# Fitting a minibinder to a DUF695 protein

An exposed β-strand poses a chemical problem: its backbone needs hydrogen-bond partners, its nonpolar side chains need cover, and nearby charges must stay solvated or find a counterpart. The target here, a DUF695 domain-containing protein from Ferrimonas aestuarii, presents such a strand amid helices and loops.

Target sequence: MRIITFFIIWIITMPTISEESRYFVAEGLEDGNVVVYRAPQSVPSGTLESTYPTLINIYWPFDSNDSGMPSPDINDQLALFENTTSSLDAAGISHLMLVVTGNGRKEWIWYVNDVESWLDQFNSLLSAHDVFPIELEMEVDEDWSTYHQFIESTKGI

Starting binder, 80 residues: MSNLKVYSGEQLLRAARVLRRAAGVEDPDAPMALDDVIYILLSSDTLAEAVDDAREYYDENGEIDEEVEALIELLESLIR

The binder pairs a short strand with the target's and lays its second helix across the neighbouring surface. All structures and binding outcomes here come from computational prediction, not from experiment. Each variant is built on, and compared with, the best design so far, called the incumbent. Edited residues always belong to the binder.

## The rim and the sheet face

The first variant changes Ile40 to Val, at a second-helix position that only grazes target Trp10. Predicted affinity is essentially unchanged, and the incumbent stays. Valine makes no lasting target contact, and there was probably little to lose.

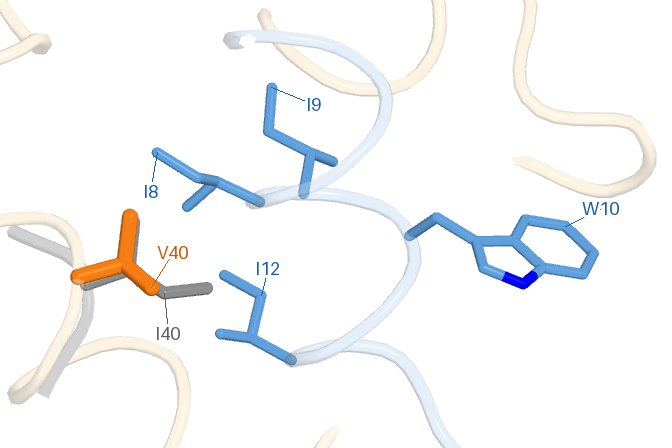
Ile40 to Val near target Ile8, Ile9, Trp10 and Ile12, with the old side chain gray, the new one orange and target residues blue. These views use one predicted model apiece and draw its polar contacts as dashes; some don't hold up in repeat predictions, and the text doesn't count them.

Leu4 to Thr alters a loop residue that rests against target Ala26, Tyr37, Ser153 and Thr154. Predicted affinity decreases, so the edit is dropped. No reliable pose emerges, but a shorter, more polar side chain plausibly covers this patch less well.

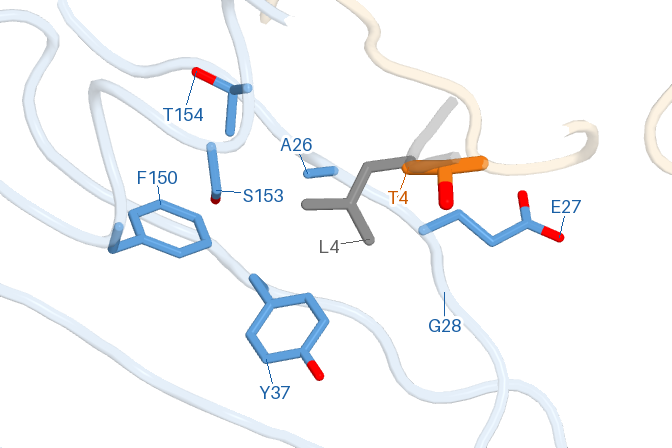
Leu4 to Thr beside target Ala26, Tyr37, Ser153 and Thr154.

The next variant combines Leu12 to Val with Leu34 to Ile. These leucines, in the first and second helices, touch target Val25 and Arg38 respectively. The pair is predicted to impair binding and is discarded. The pose is again uncertain. Branching near the backbone may suit these helices poorly, though neither edit can be singled out.

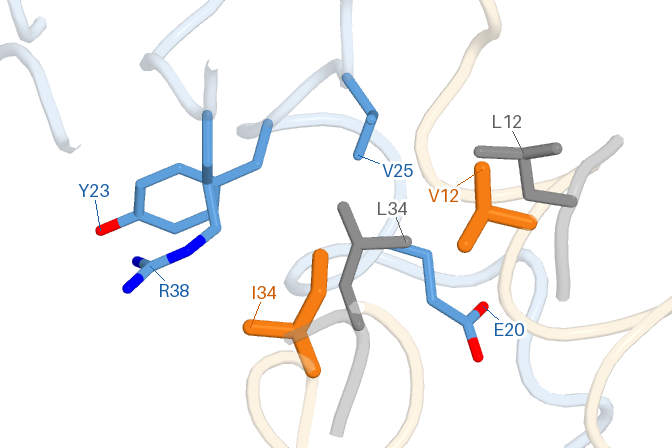
Leu12 to Val and Leu34 to Ile, with target Tyr23, Val25 and Arg38.

Leu42 to Phe enlarges a second-helix residue that lies against target Val36. Predicted affinity increases sharply, and this variant becomes the incumbent. The ring keeps Val36 and also reaches target Val25 and Glu27, suggesting that it covers sheet surface that leucine leaves open. The binder shifts too, bringing its Leu13 against target Glu20 and letting its Tyr39 hydrogen-bond to the backbone of target Ser71.

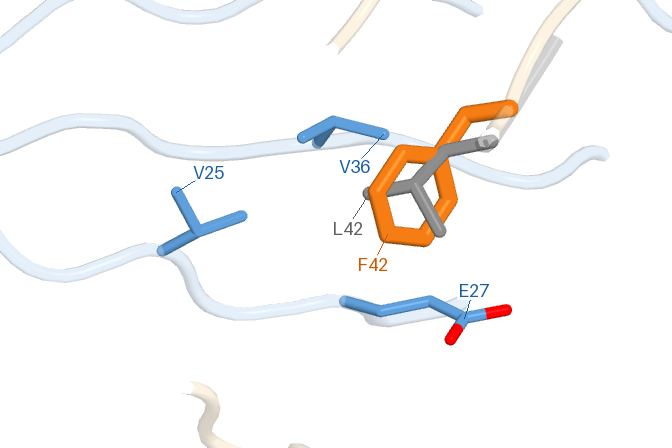
Leu42 to Phe with target Val25, Glu27 and Val36.

## The loop around target Pro70

Tyr39 to Glu comes together with Arg80 to Met. The tyrosine, on the second helix, hydrogen-bonds to the backbone of target Pro70 and Ser71 and packs against Pro70 and Asn75, while the terminal arginine only brushes target Glu27. Predicted affinity falls steeply, and neither edit is kept. Glu39 retains only Asn75, and Met80 finds no stable partner. Losing the tyrosine is a likely cause, since a carboxylate can neither supply a ring nor donate hydrogen bonds to backbone carbonyls.

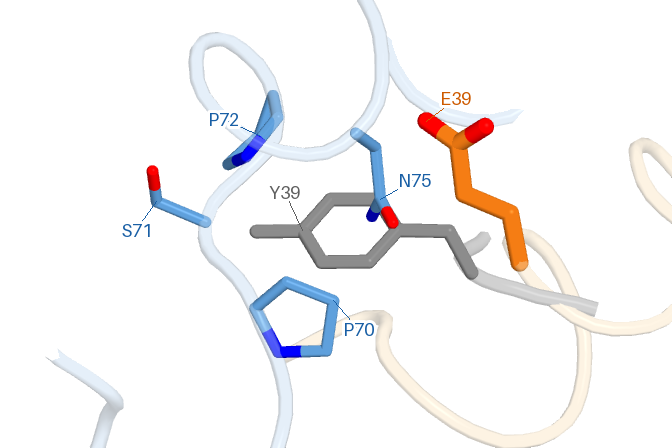
Tyr39 to Glu beside target Pro70, Ser71 and Asn75.

Another variant pairs Tyr39 to Met with Lys5 to Met, at a strand residue whose backbone bonds to that of target Glu27. It is predicted to impair binding, and the incumbent stands. Met5 preserves the backbone bond. Met39 touches target Met69, Pro70, Asn75 and Thr101 but forms no hydrogen bonds. Both tyrosine replacements thus hint that its hydroxyl matters in this pose, although neither is tested alone.

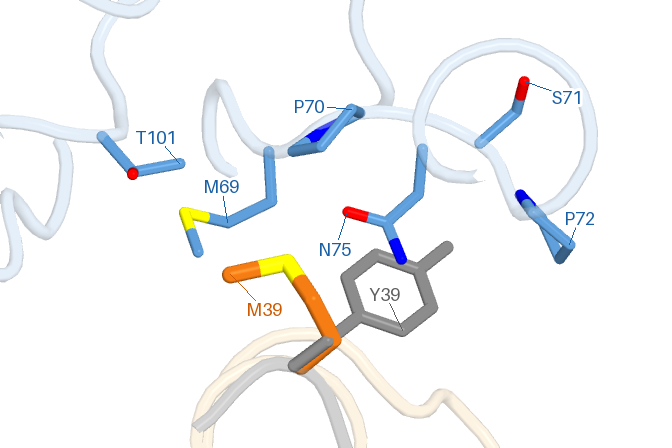
Tyr39 to Met among target Met69, Pro70, Asn75 and Thr101.

## Where the helices begin

Leu34 to Pro acts at the start of the second helix, where leucine now contacts target Val25 and Arg38. The edit is predicted to improve binding and is carried forward. Proline packs against target Tyr23 and Arg38. A helix's first turn tolerates proline well, and its rigidity may help here. The pose also moves: binder Arg80 gains target Val34, while binder Leu13 leaves target Glu20, Asp35 stops packing on target Arg38, and Tyr39 loses its bond to target Pro70.

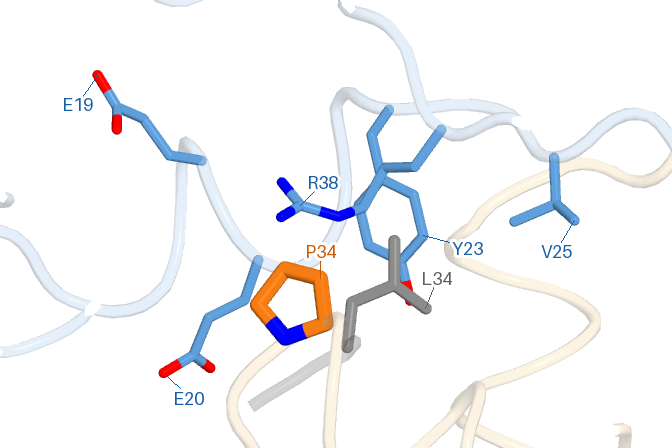
Leu34 to Pro with target Tyr23, Val25 and Arg38.

Leu13 to Glu places a charge on the first helix, at a position currently without a steady target contact. Predicted affinity holds level, so leucine stays. Glutamate packs against and hydrogen-bonds to target Tyr23, but binder Tyr7 loses its packing on target Val25. The two effects may cancel.

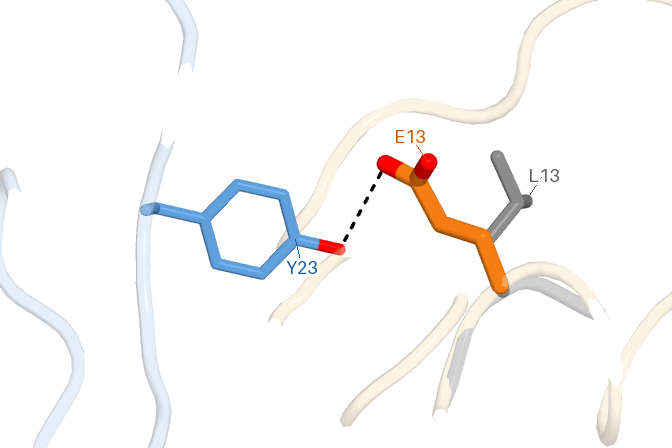
Leu13 to Glu beside target Tyr23.

Gly9 to Ala is combined with Asp35 to His. The glycine, in the first helix, shares a backbone hydrogen bond with target Tyr23. The aspartate, in the second, forms salt bridges with target Arg38 and Lys106 but sits near the like charge of target Glu82. Predicted affinity increases, making this the new incumbent.

Ala9 keeps the backbone bond and adds packing on target Ser21 and Tyr23. His35 gives up the salt bridges, lies against target Ala79 and Glu82, and hydrogen-bonds to target Asn83. As the pose shifts, binder Leu13 regains target Glu20, while Leu4 and Val6 lose target Ser153 and Thr154 respectively. Alanine's methyl group, relief of charge repulsion, or both could account for the gain.

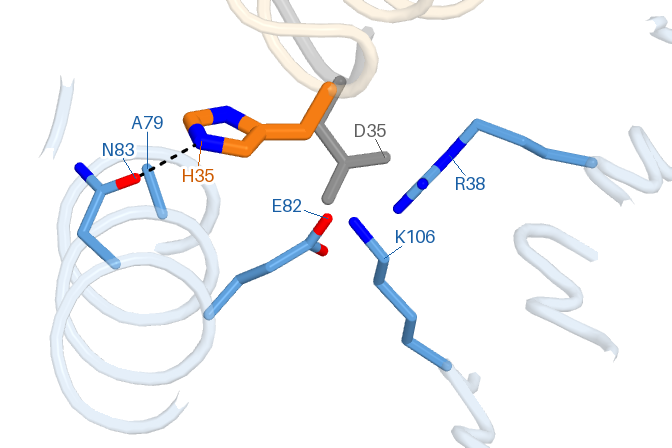
Asp35 to His among target Arg38, Ala79, Glu82, Asn83 and Lys106.

## The central surface and its borders

Leu13 to Ile accompanies Phe42 to Arg. The leucine touches target Glu20, and the ring covers target Val25, Glu27 and Val36. The variant is predicted to impair binding severely and is rejected. It yields no trustworthy pose. Setting a charge over two valines seems the likelier problem, even with Glu27 nearby, but the isoleucine may contribute.

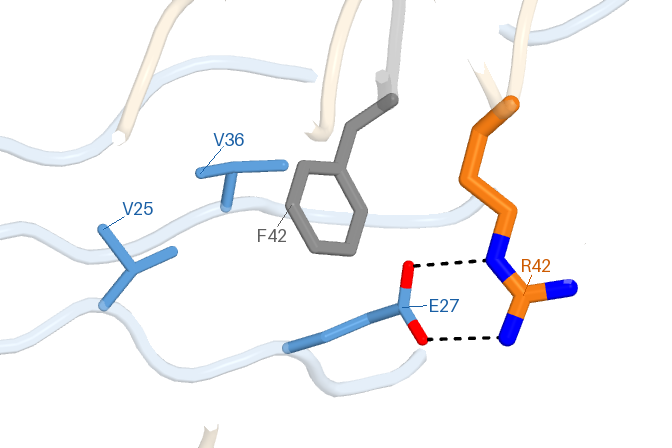
Phe42 to Arg with target Val25, Glu27 and Val36.

Val37 to His changes a second-helix residue that scarcely reaches target Tyr23. Predicted affinity decreases greatly, and valine is retained. Histidine hydrogen-bonds to Tyr23, and binder Tyr39 regains target Pro70. However, binder Ala9 loses its backbone bond to Tyr23, Leu13 leaves target Glu20, and His35 loses its bond to target Asn83. The bulkier side chain apparently makes its own bond at the expense of established ones.

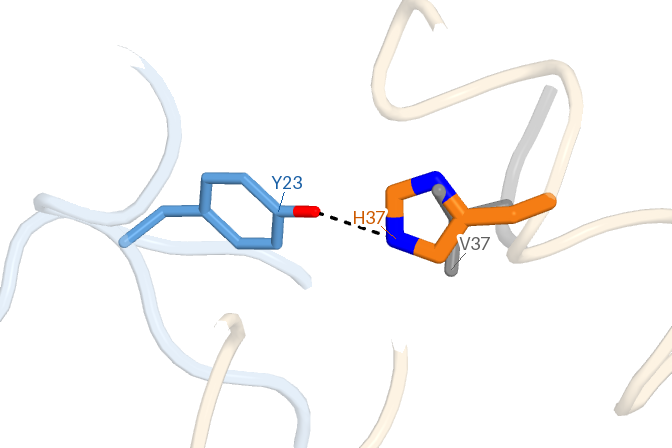
Val37 to His beside target Tyr23.

Pro31 to Ala trims a loop residue resting on target Pro15. Binding is predicted to stay much the same, and the edit is not adopted. Alanine loses that contact, while binder Ser2 bonds to the backbone of target Ser153 and Leu4 packs on target Tyr37. The proline contact looks dispensable.

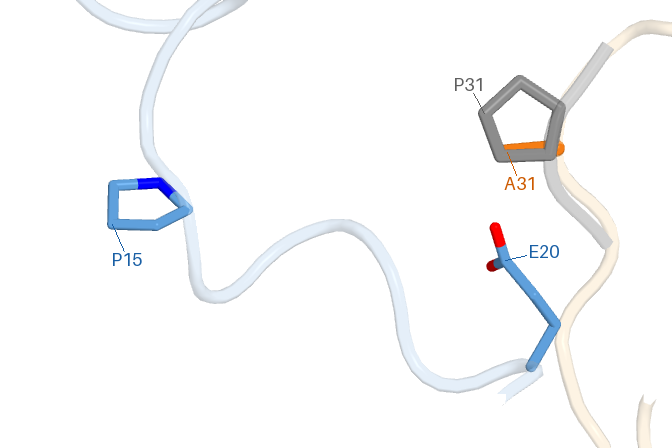
Pro31 to Ala near target Pro15 and Glu20.

Phe42 to Leu restores the original residue in place of the ring spanning target Val25, Glu27 and Val36. A large drop in predicted affinity follows, so phenylalanine stays. Leucine reaches only Val36, the pose shifts, and binder Leu13 loses target Glu20. This mirrors the earlier edit and suggests that the ring still matters after the intervening changes.

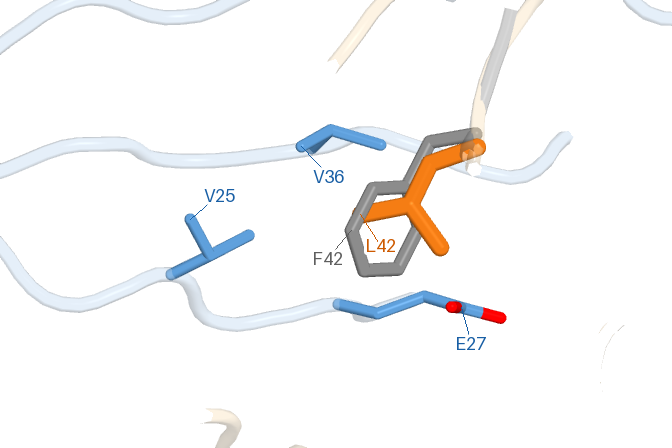
Phe42 to Leu with target Val25, Glu27 and Val36.

Leu12 to Phe is tried with Ala30 to Arg. The leucine packs on target Val25, and the loop alanine just skims target Glu20. Together they are predicted to impair binding markedly, and both are dropped. Phe12 still touches Val25, Arg30 finds no lasting partner, and the binder's N-terminal residues gain contacts with target Tyr37, Ser153 and Ile157. These contacts do not explain the loss.

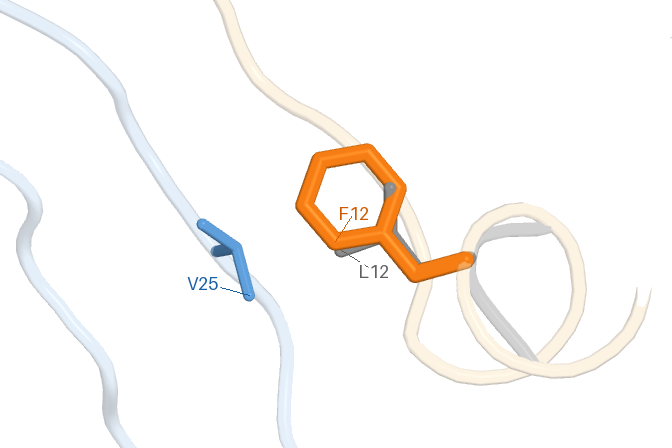
Leu12 to Phe beside target Val25.

## The strand and the outlying charges

Val6 to Ile lengthens a strand residue that touches target Phe24. Predicted affinity barely moves, and the incumbent remains. Isoleucine contacts target Ala26 and Thr154 instead, apparently an even trade.

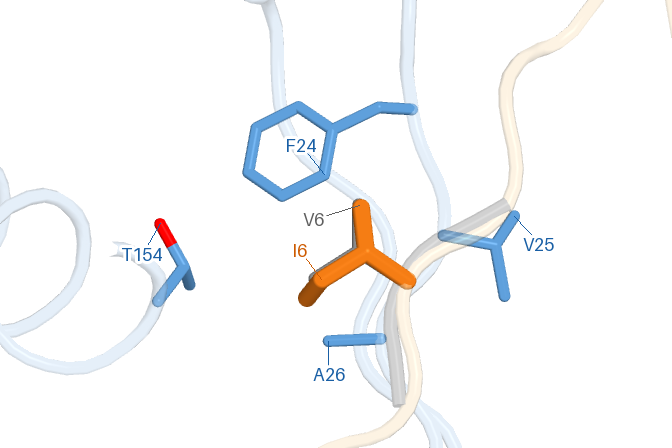
Val6 to Ile with target Phe24, Ala26 and Thr154.

Arg17 to Asn replaces a first-helix residue that forms a salt bridge with target Glu20. The prediction shows little change in binding, and arginine stays. Asparagine makes no steady contact, and binder Leu13 also leaves Glu20. Competition from water may make this salt bridge worth little.

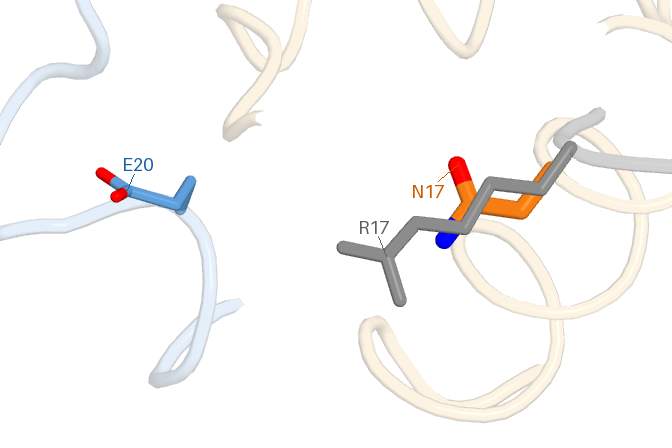
Arg17 to Asn near target Glu20.

Arg80 to Lys alters the terminal residue, which now forms a salt bridge with target Glu27 and packs on target Val34. Predicted affinity is about equal, so the incumbent is kept. Lysine touches target Ser67 instead, consistent with a mobile chain end that contributes little.

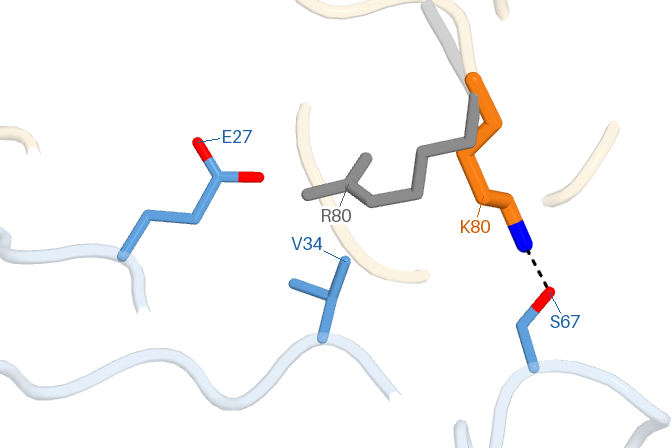
Arg80 to Lys with target Glu27, Val34 and Ser67.

## What this target asks of a binder

The best design carries Gly9 to Ala, Leu34 to Pro, Asp35 to His and Leu42 to Phe. Its interface is modelled with confidence, and its predicted affinity is far above that of the starting binder.

Final sequence: MSNLKVYSAEQLLRAARVLRRAAGVEDPDAPMAPHDVIYILFSSDTLAEAVDDAREYYDENGEIDEEVEALIELLESLIR

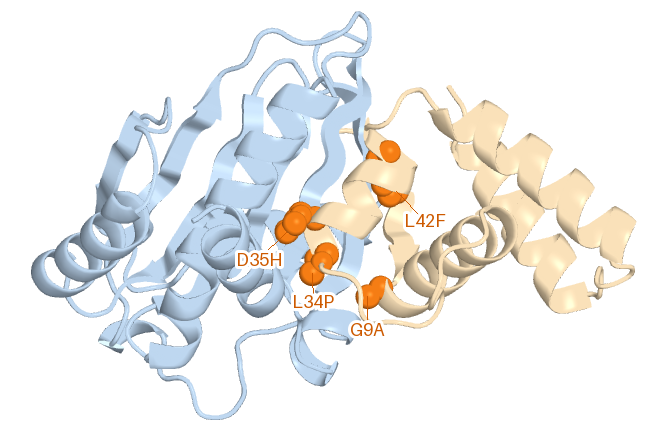
The final complex, with the target pale blue, the binder pale orange and the side chains that differ from the start as orange spheres.

The predictions favor a binder that hydrogen-bonds to the backbone of target Tyr23, Val25 and Glu27, through its residues 9, 7 and 5, and covers the adjoining sheet with well-fitted nonpolar side chains. The clearest preference is for phenylalanine at binder position 42, over target Val25 and Val36, alongside the unedited Ile38. Leucine is favored at 4 and proline at 34. Ala9 and His35 are supported as a pair, while the case for keeping Leu12 and Tyr39 rests on combined edits.

The predictions argue against leucine or probably a charge at binder position 42, a small polar residue at 4, and histidine at 37. The substitutions tried singly at 6, 13, 17, 31, 40 and 80 make little predicted difference. On this surface, a new hydrogen bond or salt bridge appears to count for less than covering the sheet while preserving the backbone pairing.